User: A lone tryptophan sits among the loop residues of this site on an Mss4-like protein from Strongyloidea. The binder is a 71-residue helical minibinder.

Target: MKNFQVNRDDLLNVDDKNWNTIVCRRCGAVIFPEDRVKYVEDYTVELPEMIPGGRGSTNKERISWWWHTKNDKDFDTIGFFWDVIDNKMTLLCGDCEFGPIGLRTMDDKEFWIAVERVRYEDRPRKDPKARPKKAKKQK

Starting binder: QPEIRRLAMYYLFSIRLLELVAGNPEIFDAAVEYLREFEPEQRARMLERMRVKEPEHAALKERIVAAAAAQ

In silico complex, binder last:
Amino acid sequence: MKNFQVNRDDLLNVDDKNWNTIVCRRCGAVIFPEDRVKYVEDYTVELPEMIPGGRGSTNKERISWWWHTKNDKDFDTIGFFWDVIDNKMTLLCGDCEFGPIGLRTMDDKEFWIAVERVRYEDRPRKDPKARPKKAKKQK
Amino acid sequence: QPEIRRLAMYYLFSIRLLELVAGNPEIFDAAVEYLREFEPEQRARMLERMRVKEPEHAALKERIVAAAAAQ
Repeated sequence: MKNFQVNRDDLLNVDDKNWNTIVCRRCGAVIFPEDRVKYVEDYTVELPEMIPGGRGSTNKERISWWWHTKNDKDFDTIGFFWDVIDNKMTLLCGDCEFGPIGLRTMDDKEFWIAVERVRYEDRPRKDPKARPKKAKKQK
Repeated sequence: QPEIRRLAMYYLFSIRLLELVAGNPEIFDAAVEYLREFEPEQRARMLERMRVKEPEHAALKERIVAAAAAQ
């Protein structure tokens, strides 16, 4: 696993929400527009490695970094799937069904999208809402 | 209807919504009511990207767009 903790401030605004628009790695469909979902790292699970076709492989990856929301209206595009992992159901891209990219609770009230399983549209960090890149190191 | 609302939620964010609504007219009202709960700019992006796989689904998409805008 790469050292994600060093780079996470590049993905966050000052409110700890996604700086960038979050898109599907395969087809580019928008999953979350900017400024919608919070980063969390308090949940670890093994997910199947992503492969074309959306079902995953027999290989597992340990995932600890998530975009989290309790509001399904934060999504622009998402696919709900019924594979069960860790007492949750999986999420895929809603347009091309690539994944699994995340998990949801059985009651469909909480959602996690893996930080490492999506792509981020370029967005210059010139806006005052951008999180300073080195603020974490100075504390 | 919680069950119908969950079905609309499951498909509203994907290319499968028009297939579902075409086969299940009762989903239409729930999908429209759910779309009305979104902010207008987000709703417009979602509707614009709604994929039309069959020519007959184009008319259905136009009906959903019109109904969601009417509020």

How do the two meet?

Advisor: Binder helix 1 lies along target residues F75 to W82, while helices 3 and 4 approach target K73 and D76. All structures here are modeled, so every effect on binding is a prediction rather than a measurement. Each trial makes substitutions in the reference, the best binder so far, and is compared with it.

User: The first trial is Y34→W/R45→S. Binder Y34 hydrogen-bonds to target D72, and binder R45 forms a salt bridge with target D76 near the like-charged target R36. What happens?

Advisor: The pair is predicted to be strongly deleterious, and no reliable complex emerges. Tryptophan lacks the tyrosine hydroxyl and serine cannot form a salt bridge, so either could be responsible.

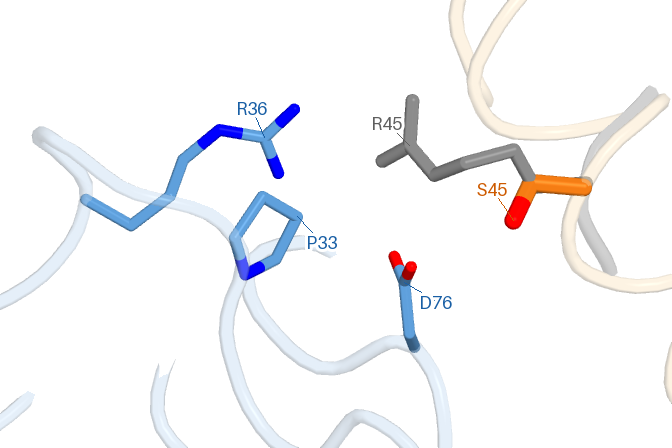
R45→S overlaid on the reference pose near target P33, R36 and D76, with the old side chain gray, the new one orange and target residues blue. Each close-up shows one of several predicted models, with close polar atoms joined by dashes; only those that persist from model to model count as bonds in the text.

User: What about E37→P? The glutamate, in helix 3, rests against target K73 and pairs with its charge.

Advisor: It scores far below the reference, with the binder's placement uncertain. Proline removes the negative charge and may also distort the helix.

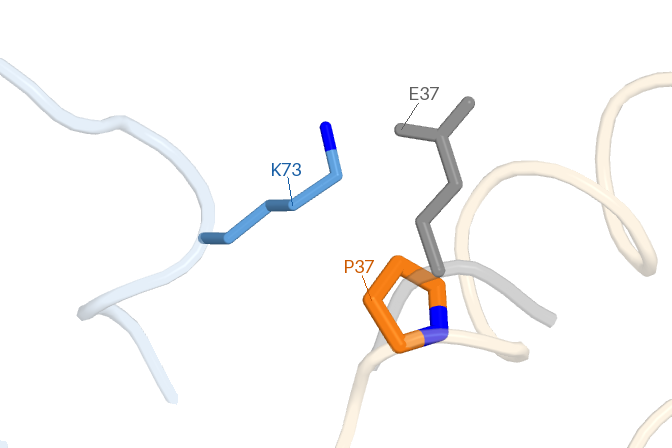
E37→P beside target K73.

User: In helix 1, F13 packs against target F75, T77 and I78, and its backbone hydrogen-bonds to that of I78. How does F13→H fare?

Advisor: It is predicted to be beneficial and becomes the reference. Histidine keeps those contacts and adds hydrogen bonds to the backbone of target F75 and D76, while binder R49 gains a salt bridge with target D95. A ring with polar nitrogens probably suits this loop because it can both pack and satisfy exposed backbone groups.

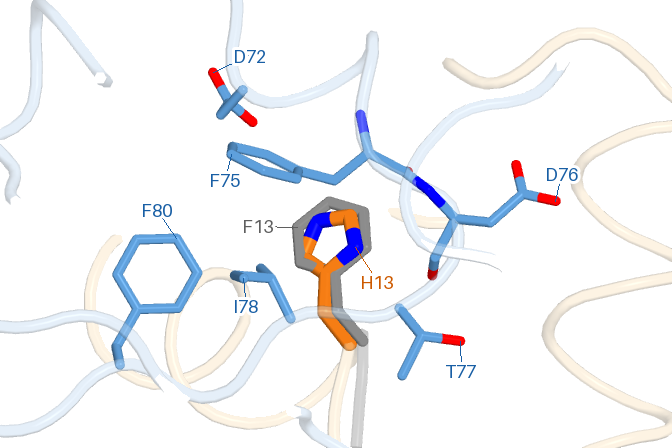
F13→H among target D72, F75, D76, T77, I78 and F80.

User: And Y11→W/E37→R? Y11 has no stable target contact, and E37 pairs with target K73.

Advisor: This comes out far behind in the prediction and yields no trustworthy pose. Arginine would set a positive charge beside the target lysine, a plausible cause, though the tryptophan may contribute.

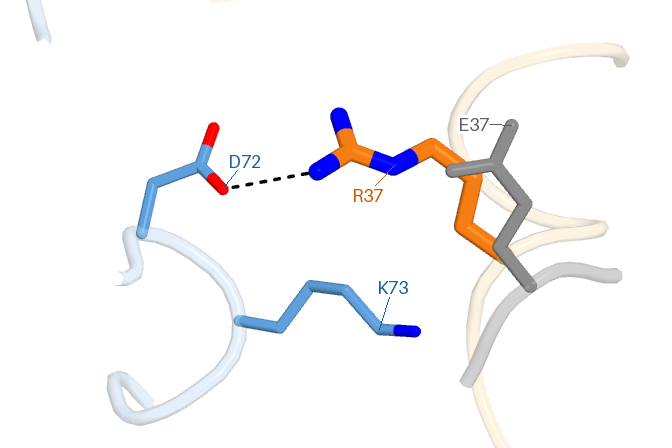
E37→R near target D72 and K73.

User: A8→M/A59→D changes alanines in helices 1 and 5, neither in steady contact with the target. What is the outcome?

Advisor: The pair scores above the reference and is carried forward. Neither new residue engages the target. Binder R5 gains a salt bridge with target D72 and binder Y34 stops packing against target K73, but the contacts offer no clear explanation.

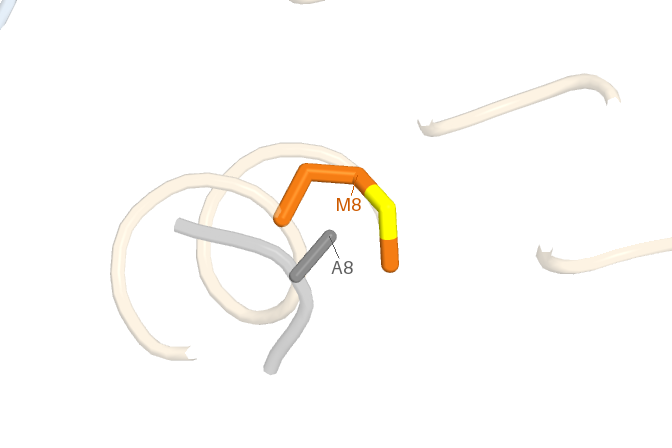
A8→M, with no target residue close enough to draw.

User: M9, in helix 1, lies against target D72, F80 and D108. What does M9→K do?

Advisor: It is predicted to be harmful. The lysine pairs with target D72 and still touches F80, but binder R5 loses its own bridge to D72, and binder R6 and Y10 stop packing against target D108. The new bridge may merely replace an existing one.

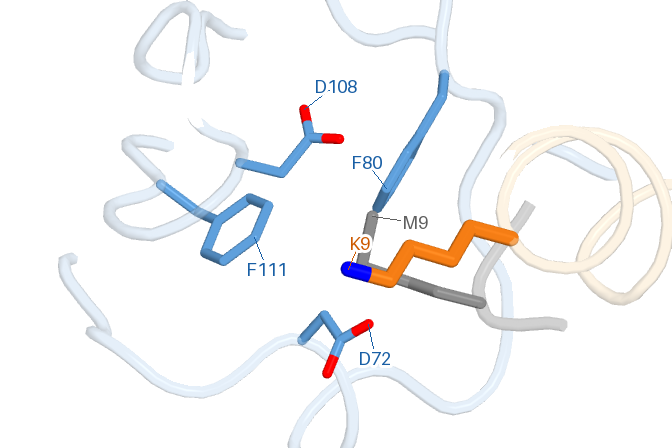
M9→K with target D72, F80, D108 and F111.

User: How about S14→T/A68→L? S14 sits against target G94, and A68, in helix 5, makes no lasting contact.

Advisor: Together they are predicted to be helpful, giving a new reference. T14 stays against target G94, and L68 remains off the interface. Binder H13 gains a hydrogen bond to target D72 as binder R5 loses its bridge there. Threonine's extra methyl might improve the fit, but neither substitution is tested alone.

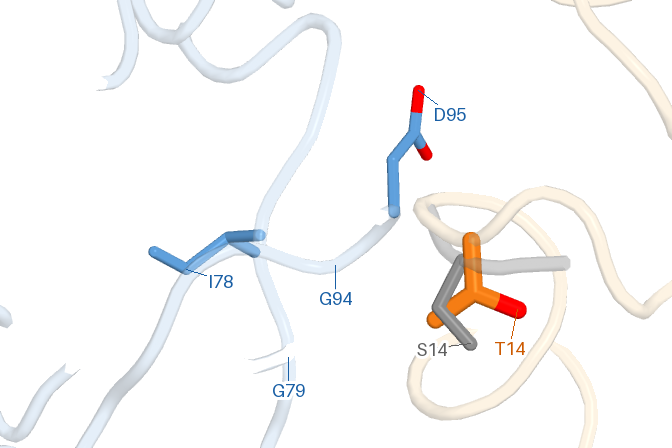
S14→T near target I78, G79, G94 and D95.

User: Next is F38→D/R45→K. The loop residue F38 leans on target K73, and R45 pairs with target D76.

Advisor: The variant scores far below the reference, with no dependable binding pose. Aspartate could attract the target lysine but offers little surface for its hydrocarbon stem, and lysine at 45 keeps the charge without arginine's hydrogen-bonding geometry. Either change might matter.

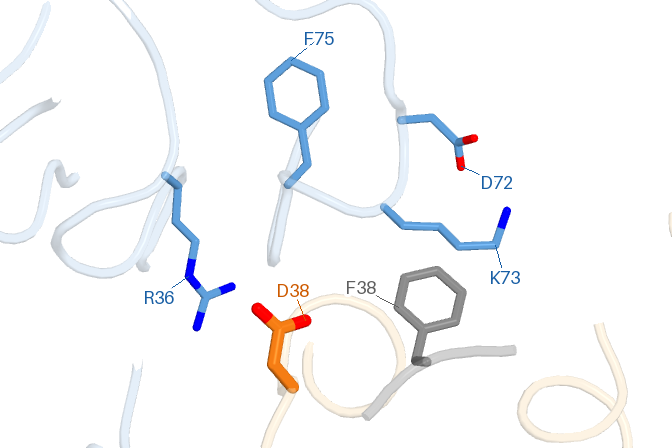
F38→D overlaid on the reference pose near target R36, D72, K73 and F75.

User: R5 sits near the like charge of target K73, and I15, in the loop after helix 1, touches target D95. What comes of R5→Y/I15→G?

Advisor: The pair is predicted to be neutral, so the reference stays. Y5 hydrogen-bonds to target D72 and K73, and G15 makes a backbone hydrogen bond with target G94. Binder H13 and R49 lose hydrogen bonds to target D72 and T77, respectively, so gains and losses may cancel.

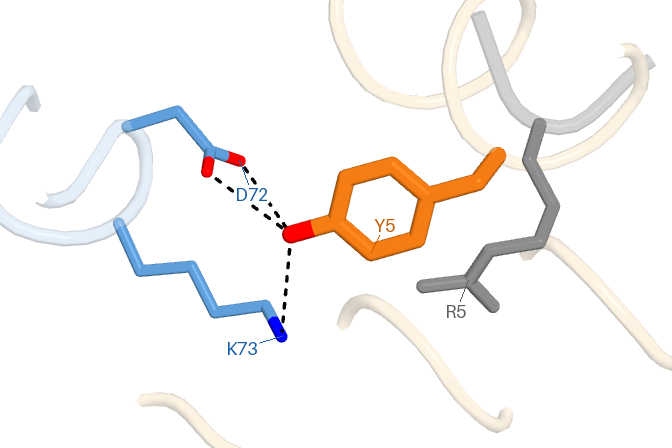
R5→Y beside target D72 and K73.

User: And R5→Y/M9→K, with R5 still near target K73 and M9 against target D72, F80 and D108?

Advisor: That comes out behind in the prediction. Y5 now finds no steady partner, K9 only grazes target D72 and D108, and binder R6 loses its hold on target M106 and D108. This end of helix 1 seems less well seated.

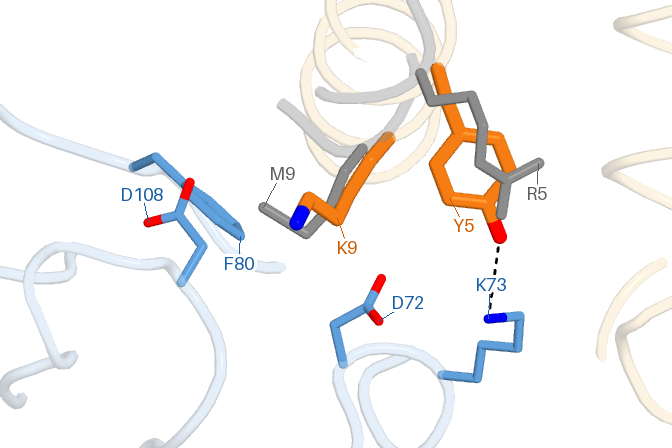
R5→Y/M9→K with target D72, K73, F80 and D108.

User: What about M9→K/I15→G? M9 has those same neighbors, and I15 touches target D95.

Advisor: This combination is predicted to be beneficial and becomes the reference. K9 packs against target F80 and bridges both D72 and D108. G15 has no steady contact, while binder R51 gains a hydrogen bond to the backbone of target D95, and binder R6, Y10 and H13 each give up some contact. Since K9 scores below the reference in its earlier settings, its value appears to depend on context. Glycine may let the helix settle so that the lysine reaches both acids.

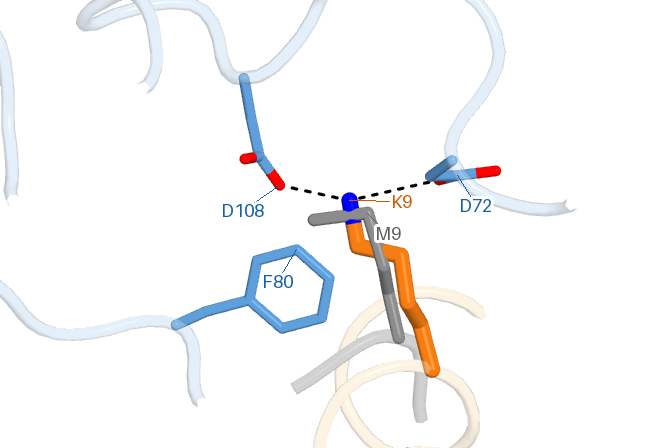
M9→K with target D72, F80 and D108.

User: Now H13→F/M46→Y. H13 hydrogen-bonds to the backbone of target D72 and F75 and packs against F75, I78 and F80. M46, in helix 4, touches target D76.

Advisor: The prediction puts it far behind. F13 still packs and keeps its backbone bond to target I78, but its ring cannot make histidine's hydrogen bonds. Y46 bonds to the backbone of target F75, evidently without compensating. This fits the earlier preference for histidine, although the tyrosine may carry its own cost.

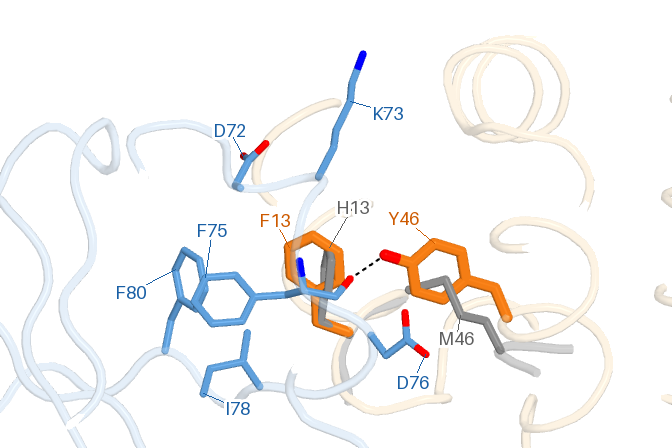
H13→F/M46→Y among target D72, K73, F75, D76, I78 and F80.

User: R6 now lacks a steady contact, and the loop residue R51 bonds to the backbone of target D95. How does R6→L/R51→Q compare?

Advisor: It is predicted to be harmless but no better, and is not kept. L6 just brushes target D108, and Q51 loses the hydrogen bond, which suggests that bond is dispensable.

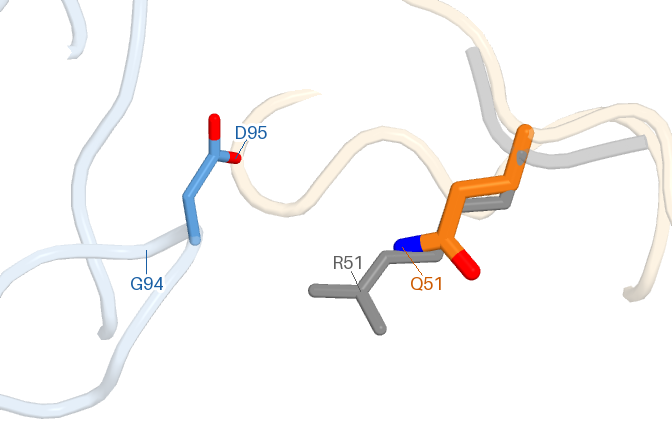
R51→Q near target G94 and D95.

User: What of H13→F/Q42→W? H13 bonds to the backbone of target D72 and F75. Q42, in helix 4, bonds to target D76 and the backbone of K73 and F75.

Advisor: It is predicted to be strongly harmful, leaving the pose unresolved. Both substitutions put larger or less polar rings where hydrogen bonds hold the same stretch of target, and their effects cannot be separated.

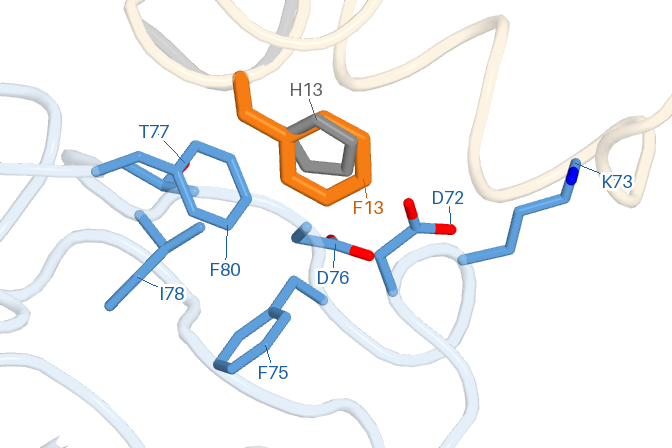
H13→F overlaid on the reference pose, with target D72, K73, F75, D76, I78 and F80.

User: Y10, in helix 1, packs against target F80 and W82. R49, in helix 4, touches target A29 and pairs with D95. What happens with Y10→F/R49→N?

Advisor: It scores far below the reference. F10 keeps the aromatic packing, whereas N49 makes only a hydrogen bond to target D95. Binder H13, M46 and R51 also lose contacts. Losing arginine's reach and charge is the likelier cause, though the missing hydroxyl could matter.

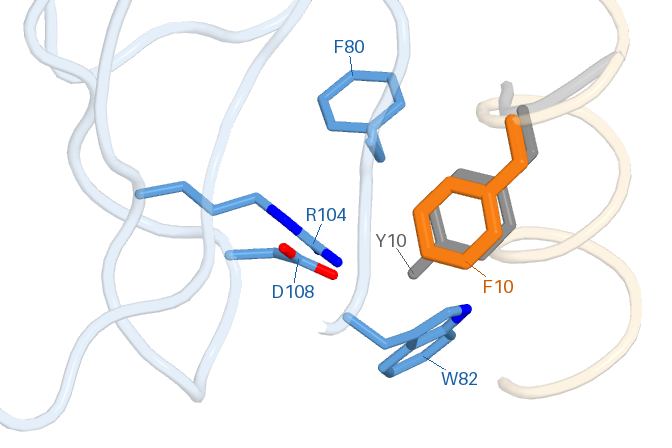
Y10→F with target F80, W82, R104 and D108.

User: And H13→T/Y34→D? H13 packs into the target loop and bonds to the backbone of D72 and F75, while Y34 is only faintly in contact with target K73.

Advisor: The pair is predicted to be strongly deleterious, even though D34 gains a salt bridge with target K73. T13 bonds to the backbone of target I78 but no longer to D72 or F75, and binder K9 stops packing against target D72 and F80. Threonine may be too short to stand in for histidine.

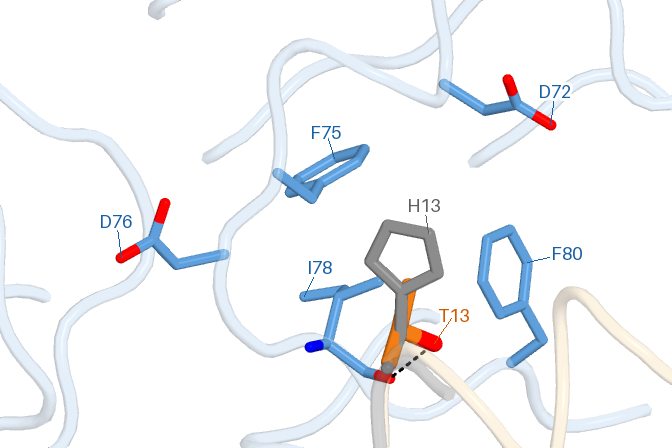
H13→T among target D72, F75, D76, I78 and F80.

User: How does E37→S/Q42→R do? E37 pairs with target K73, and Q42 bonds to target D76 and the neighboring backbone.

Advisor: It comes out far behind in the prediction, without a convincing complex. Serine gives up the salt bridge, and arginine may fit poorly in glutamine's place. Every replacement of E37 accompanies a large predicted loss, though only proline is tested alone.

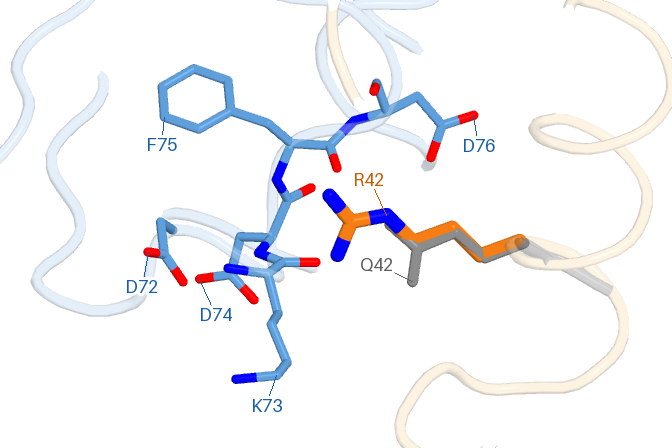
Q42→R overlaid on the reference pose, with target D72, K73, D74, F75 and D76.

User: Then Y10→R/M46→I, where Y10 lies against target F80 and W82, and M46 against target D76?

Advisor: It scores far below the reference, and the binder has no well-defined placement. Arginine may be a poor match for the aromatic patch, and branched isoleucine may not pack as methionine does.

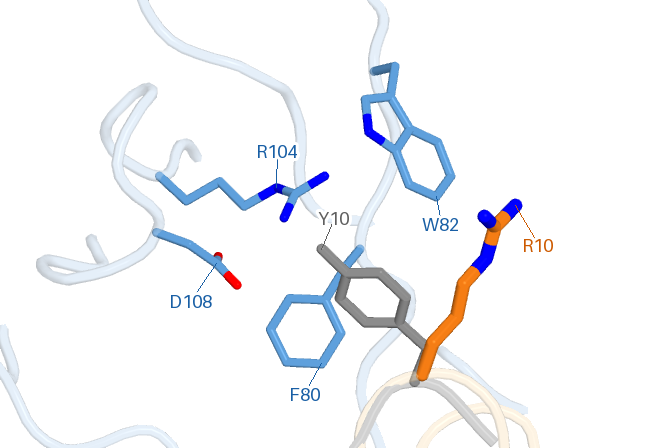
Y10→R overlaid on the reference pose, with target F80, W82, R104 and D108.

User: Which design is best overall?

Advisor: The one carrying A8→M/M9→K/F13→H/S14→T/I15→G/A59→D/A68→L. It scores far above the starting binder, with a confidently predicted interface.

Final binder: QPEIRRLMKYYLHTGRLLELVAGNPEIFDAAVEYLREFEPEQRARMLERMRVKEPEHADLKERIVAALAAQ

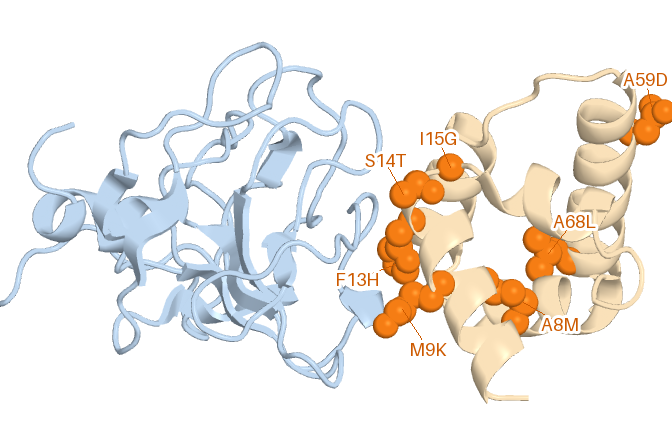
The whole final complex, with the target pale blue, the binder pale orange and side chains that differ from the start as orange spheres.

User: So what does this target want from a binder?

Advisor: The predictions favor histidine at binder position 13, packing against target F75, I78 and F80 while hydrogen-bonding to the nearby backbone. That is the only gain traced to a single substitution. They also favor lysine at 9 between target D72 and D108, but only alongside glycine at 15.

Other preferences rest mostly on paired substitutions and are less certain. Binder position 10 appears to need an aromatic ring against target F80 and W82. Target K73 is best met by glutamate at 37 and phenylalanine at 38. Around target D76, the predictions favor glutamine at 42, arginine at 45 and methionine at 46, with arginine at 49 reaching target D95. Positions 5, 6 and 51 look more tolerant.

The predictions argue against proline or a positive charge at 37, replacing the polar ring at 13, and shortening the arginines of helix 4. A new salt bridge is no guarantee of better predicted binding when neighboring contacts are lost with it.